# Editing a nanobody against an ABM domain

The nanobody covered a helical surface on an ABM domain-containing protein from Pseudomonadota, where aliphatic and aromatic side chains lay among glutamates and a lysine. Structures and changes in binding all came from a structure prediction model's assessment of each interface, and none was measured.

Target sequence: MQSEQVYWVFTVTVDQMDKFTPLIPKLVAETEKEPGALQFEFNIADDQKTVDIFERYSDSKAALFHQAESFVPLSEEFFAVAKLTRWVIYGTPSDEFKKANADFHPIYMTRTDGFVR

Starting nanobody: QVQLVESGGGVVQTGDSLMLSCTVSGHTFSSYAVGWFRQTPRKQREFVAAITWTGVLKIYGNSVKGRFTVSRDNAKNMVYLRMNSLKPEDTAVYFCAVAGASWFKLVKEKYYDYWGQGTQVTVSS

The two are predicted to dock like this:
Amino acid sequence: MQSEQVYWVFTVTVDQMDKFTPLIPKLVAETEKEPGALQFEFNIADDQKTVDIFERYSDSKAALFHQAESFVPLSEEFFAVAKLTRWVIYGTPSDEFKKANADFHPIYMTRTDGFVR
Amino acid sequence: QVQLVESGGGVVQTGDSLMLSCTVSGHTFSSYAVGWFRQTPRKQREFVAAITWTGVLKIYGNSVKGRFTVSRDNAKNMVYLRMNSLKPEDTAVYFCAVAGASWFKLVKEKYYDYWGQGTQVTVSS
């Protein structure tokens, strides 16, 4: 249930917004097909260059599925026009998820207190 | 320093299954992702499948999703490609290759450092 969820903010700086913008609906459409993808949102900052992608998956297996099935096919085009600047991961990522993504050097955080209604 | 040898190719019928093996020799096998590519005489190499060095992430080309499975046995320095429901369009020379690149780059042949000699798979009607 929620105790298995993995969720994160993936922040990029976009070099060519006109080439980045068409990727957004493509990624959203593919990700929406995934039963384990619970949240997938692109948010563009006022500077028109910084983009936060909010993502939530039912568990680590669902997160890995998303990476392999929806992101990889567009990943070269994505990273040609955007640079990862920060990736902060919450929830309960598995050891396997952490190993698969170690090269991105994400920041893992554990909730110490708080609630979600 | 890294050598790759593919095996298991051959002639099969449409609908058959076949398993290819890739033996990777060298002291750094566990540090590499392994990819499978295929080539017909008139085309560039096509990405087939890849598996990350941990074995956790497996990536498939669109033409083979649901039919092919990649796996690895790090104790034996081997990677496998199980090909089910083979079609004449799967006829090609199949190559294994290794990369130290991040998993999102594994669909592109240019990121692979060492390549095998290839094994022929022929699927008859």

Numbering is sequential along each chain, without an antibody scheme. Every swap was in the nanobody.

## T54D+V56I+L57M+F104D

In CDR2, T54 rested against target K99, V56 against L64 and E96, and L57 against L64 and A68. In CDR3, the binder's F104 touched target S75, F79 and F104, its backbone hydrogen-bonding to S75.

Predicted affinity was higher, making this mutant the current lead. M57 additionally reached target Q67 and A100, I56 lay against E96 and K99, and D54 only grazed K99. D104 kept the backbone bond and touched target F104. Elsewhere, binder I59 reached A68 and W103 gained a hydrogen bond to the A100 backbone. A closer CDR2 fit may have helped, though no single swap could take the credit.

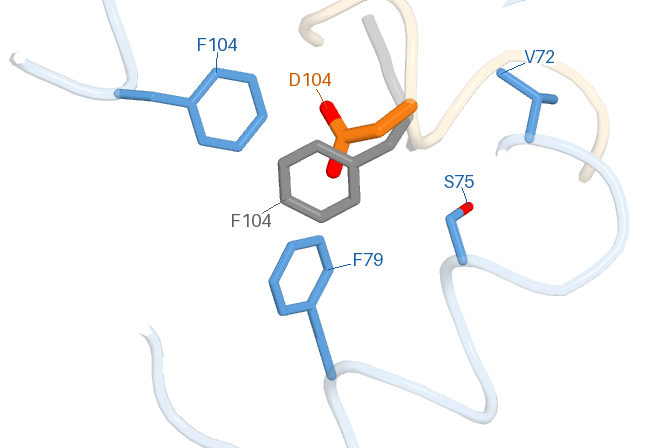
F104D beside target V72, S75, F79 and F104, with the old side chain gray, the new one orange and target residues blue. Each close-up shows one of several predicted models, with close polar atoms joined by dashes; the text follows the consensus of the predictions, so the two can differ.

## S102T+K108N

In CDR3, S102 brushed target D103, while K108 formed a salt bridge with target E76. The pair raised predicted affinity and was carried forward. T102 settled against target D103 and F104, and N108 hydrogen-bonded to E76. Threonine's extra methyl may have improved packing, with asparagine still giving the carboxylate a partner.

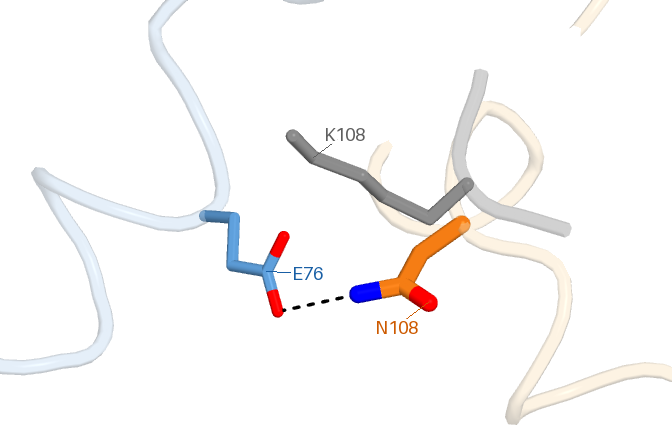
K108N beside target E76.

## I56V

Binder I56 now touched target L64, E96 and K99. Returning to valine lowered predicted affinity, so isoleucine stayed. V56 no longer reached K99, and binder K65 lost its packing against target E69. Isoleucine's extra carbon probably helped fill the space beside the lysine's aliphatic stem.

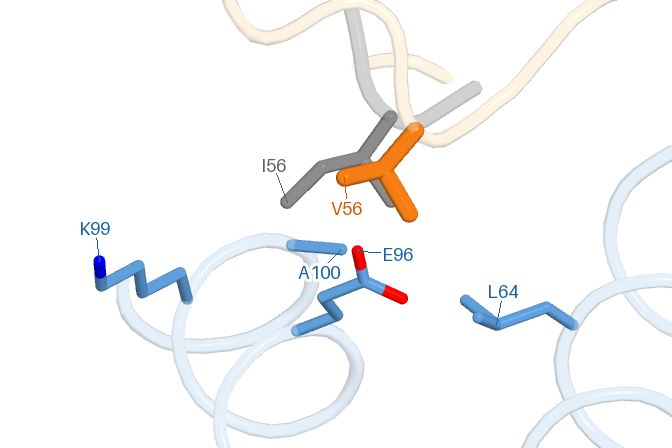
I56V among target L64, E96, K99 and A100.

## I56Y+W103Y

This mutant changed I56, between target L64, E96 and K99, together with W103, which lay against Q67, F71, V72 and F104 and hydrogen-bonded to N101 and the A100 backbone. Predicted affinity was far lower, and both swaps were discarded. The model could not place the nanobody reliably. Tyrosine may have crowded position 56, failed to replace the indole at 103, or both.

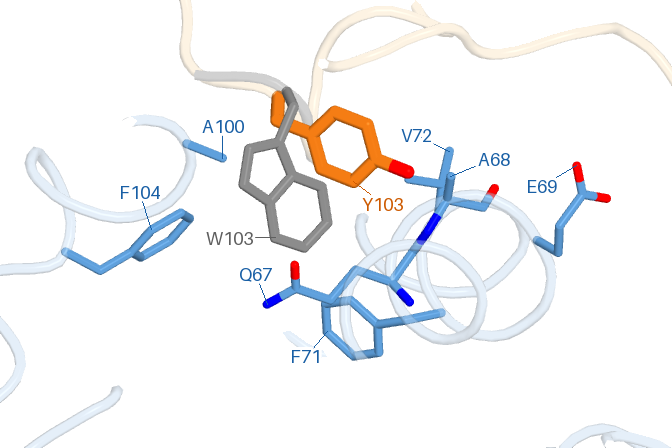
W103Y laid onto the earlier design's pose, near target Q67, F71, V72 and F104.

## D54W+T102N

Binder D54 skimmed target K99, and T102 leaned on target D103 and F104. A steep fall in predicted affinity left the current lead in place. With no dependable pose, I could only suspect tryptophan's bulk or the loss of threonine's methyl.

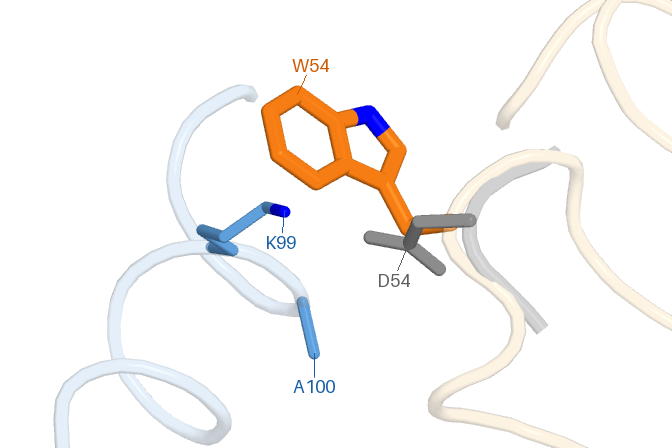
D54W laid onto the earlier design's pose, near target K99 and A100.

## I56V+I59V

Both CDR2 isoleucines were shortened: I56, against target L64, E96 and K99, and I59, against V72. Predicted affinity came out much lower, and neither swap was kept. The binding geometry became uncertain. Since I56V alone had cost less, I59's reach toward V72 probably mattered too.

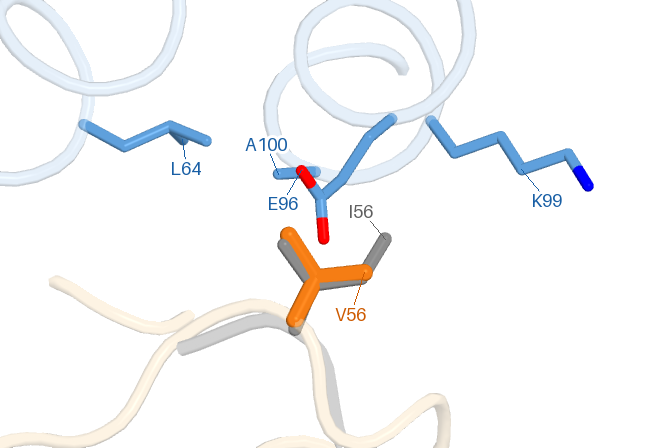
I56V with target L64, E96, K99 and A100.

## W53N

W53 in CDR2 rested on target K99. With asparagine there, predicted affinity was higher, and the mutant became the current lead. N53 made no persistent contact with the target, so the contacts did not explain the gain. Removing the large ring may have let the loop settle more comfortably.

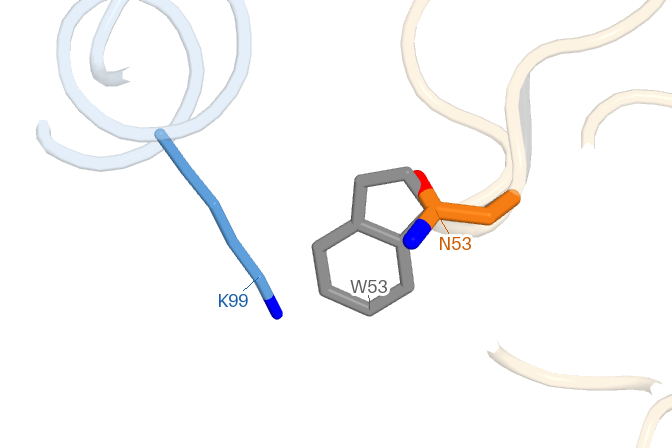
W53N near target K99.

## D54E+I56L+K58R+N108S

Binder D54 and K58 lightly touched target K99 and A68, respectively. I56 contacted L64, E96, K99 and A100, and N108 hydrogen-bonded to E76.

Predicted affinity dropped sharply, and the set was rejected. E54 gained a salt bridge to K99, and R58 still just brushed A68. However, L56 lost L64 and A100, and the shorter S108 only grazed E76. Those losses plausibly outweighed the new charge pair.

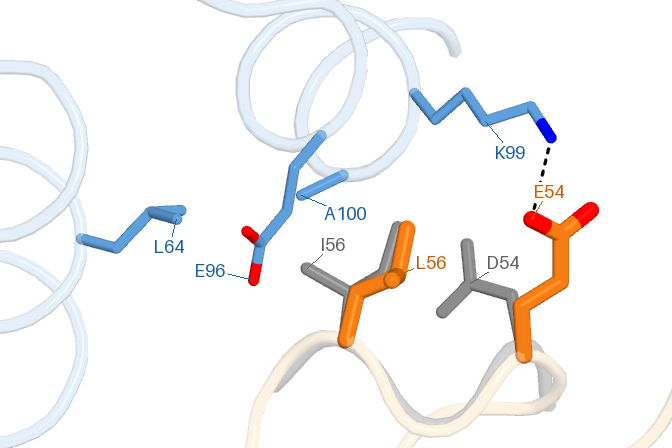
I56L and D54E beside target L64, E96, K99 and A100.

## W103I+V107Y

In CDR3, W103 spanned target Q67, F71, V72 and F104 and hydrogen-bonded to N101, while V107 also touched V72. This mutant had far lower predicted affinity and was set aside. No trustworthy pose emerged. Isoleucine has neither the indole's broad face nor its hydrogen-bond donor, although the tyrosine at 107 could also have been responsible.

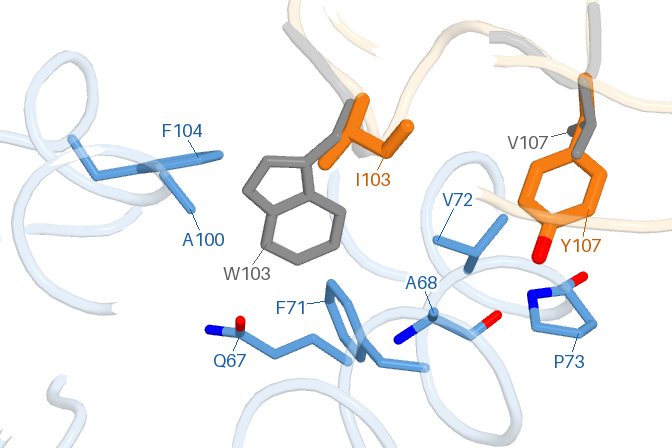
W103I and V107Y laid onto the earlier design's pose, near target F71, V72, P73 and F104.

## V107M

Binder V107 touched only target V72. Methionine gave higher predicted affinity and joined the current lead. M107 kept V72 and reached P73, suggesting that a long, flexible side chain could cover more of this nonpolar patch.

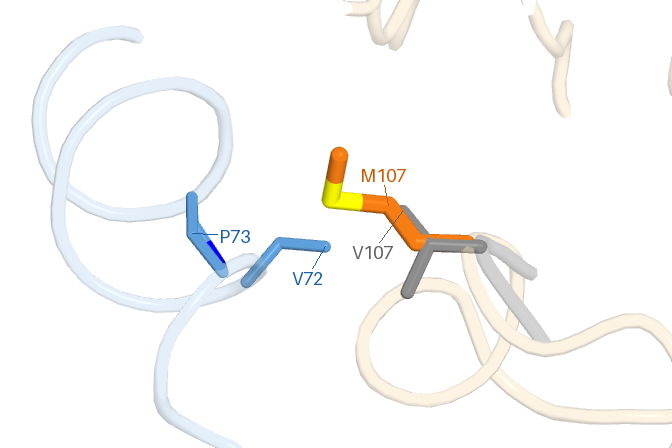
V107M beside target V72 and P73.

## D54W

By now, binder D54 sat against target K99. Predicted affinity was far lower with tryptophan, so aspartate remained. W54 found no lasting target contact. A bulky ring evidently suited this spot poorly, and it also removed a negative charge near the lysine. This swap could account for much of the earlier D54W+T102N result.

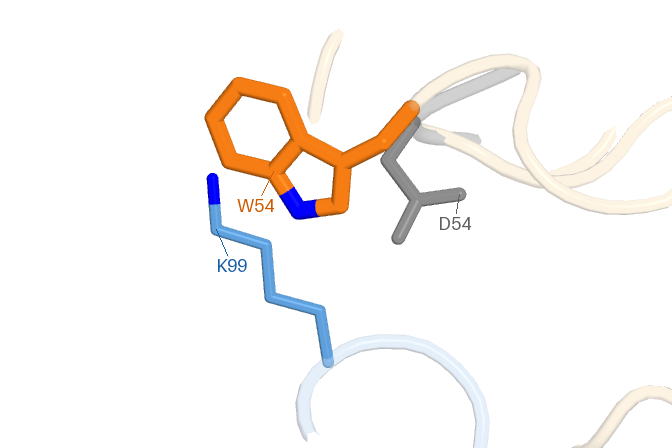
D54W near target K99.

## I56F+I59P+D104K+M107F

In CDR2, I56 touched target L64, E96 and K99, and I59 touched V72. In CDR3, D104 met target F79 and F104 and bonded to S75 through its backbone, while M107 covered V72 and P73.

Together the swaps lowered predicted affinity greatly, and none survived. The complex could not be modelled with confidence. New rings, a backbone-constraining proline and a charge reversal were all possible causes.

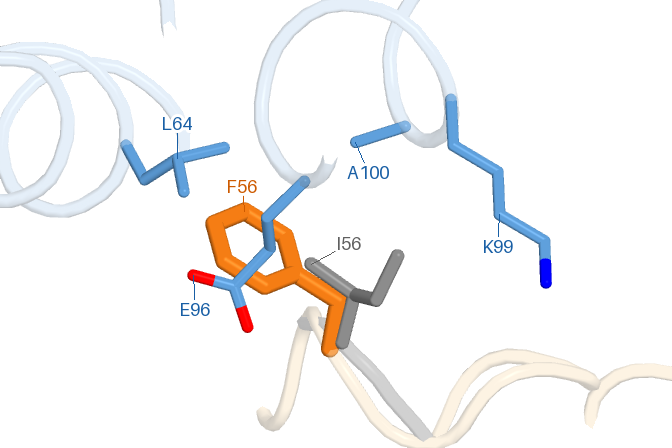
I56F laid onto the earlier design's pose, among target L64, E96, K99 and A100.

## D54L+I56T

Binder D54 and I56 shared target K99, with I56 also touching L64 and E96. Predicted affinity was lower, leaving the current lead unchanged. L54 still met K99 but offered no countercharge. T56 touched E96 and A100, having lost L64 and K99. Threonine is branched like isoleucine but smaller and more polar, which probably made it a poorer partner for leucine.

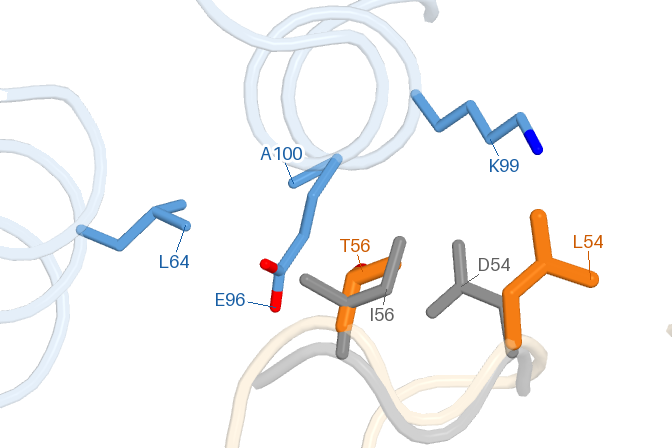
I56T and D54L beside target L64, E96, K99 and A100.

## I56H

Here I56 alone was changed, in its niche between target L64, E96 and K99. Histidine brought much lower predicted affinity and was not retained. H56 held on to E96 only. A flat, polar ring apparently could not substitute for a compact hydrocarbon.

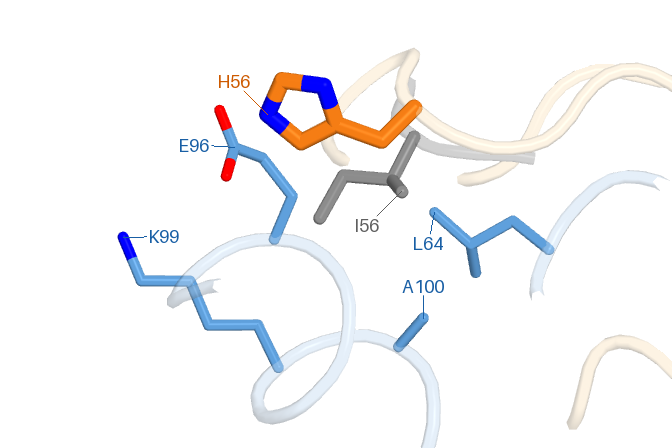
I56H among target L64, E96, K99 and A100.

## D104V

Binder D104 lay against target F79 and F104, with its backbone bonded to S75. Valine lowered predicted affinity, so aspartate was kept. V104 preserved the backbone bond and the contact with target F104 but lost F79. Binder W103 also lost its hydrogen bond to N101, although D54 gained a salt bridge to K99. Branching close to the backbone may have shifted the loop.

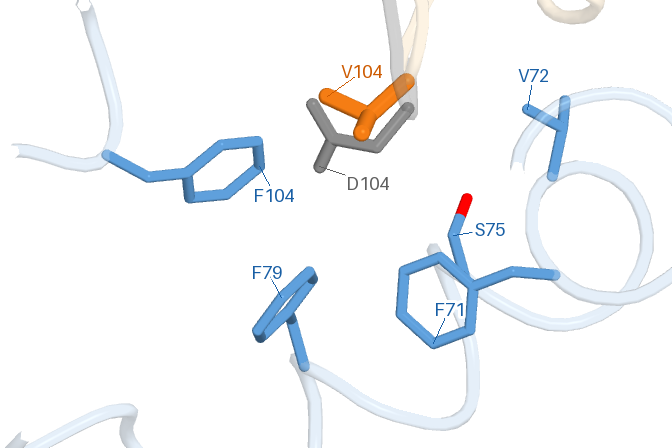
D104V near target F71, V72, S75, F79 and F104.

## What the predictions favor

The best design carried W53N+T54D+V56I+L57M+S102T+F104D+V107M+K108N. Its modelled interface was confident, and its predicted affinity was far higher than the starting nanobody's.

Final nanobody: QVQLVESGGGVVQTGDSLMLSCTVSGHTFSSYAVGWFRQTPRKQREFVAAITNDGIMKIYGNSVKGRFTVSRDNAKNMVYLRMNSLKPEDTAVYFCAVAGATWDKLMNEKYYDYWGQGTQVTVSS

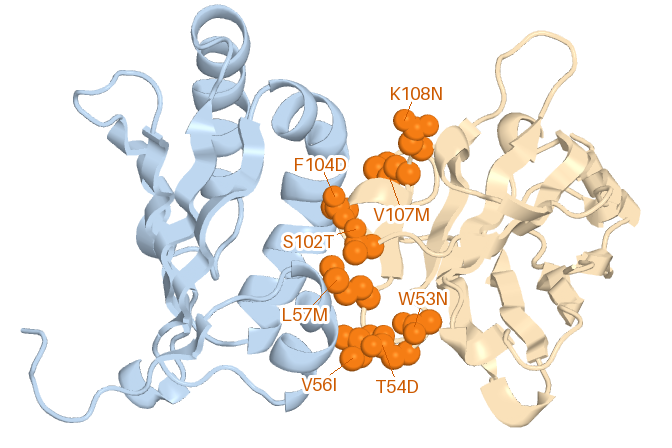
The final complex, with the target pale blue, the binder pale orange and side chains that differ from the start as orange spheres.

In CDR2, the predictions favor isoleucine at 56, between target L64, E96 and K99, with methionine at 57 reaching toward Q67 and A100 and isoleucine at 59 on V72. Beside target K99, they prefer small polar residues, asparagine at 53 and aspartate at 54.

In CDR3, they favor tryptophan at 103 against target F71, V72 and F104, though it was never changed alone. Around it, they prefer threonine at 102, aspartate at 104 and methionine at 107, which extends to target P73. Target glutamates take polar partners: binder N108 and K110 for E76, and framework K65 for E69.

The models argue against tryptophan at 53 or 54, smaller, polar or aromatic replacements at 56, and valine at 104. They also caution against trading packing for a salt bridge to K99, since both mutants that gained one had lower predicted affinity.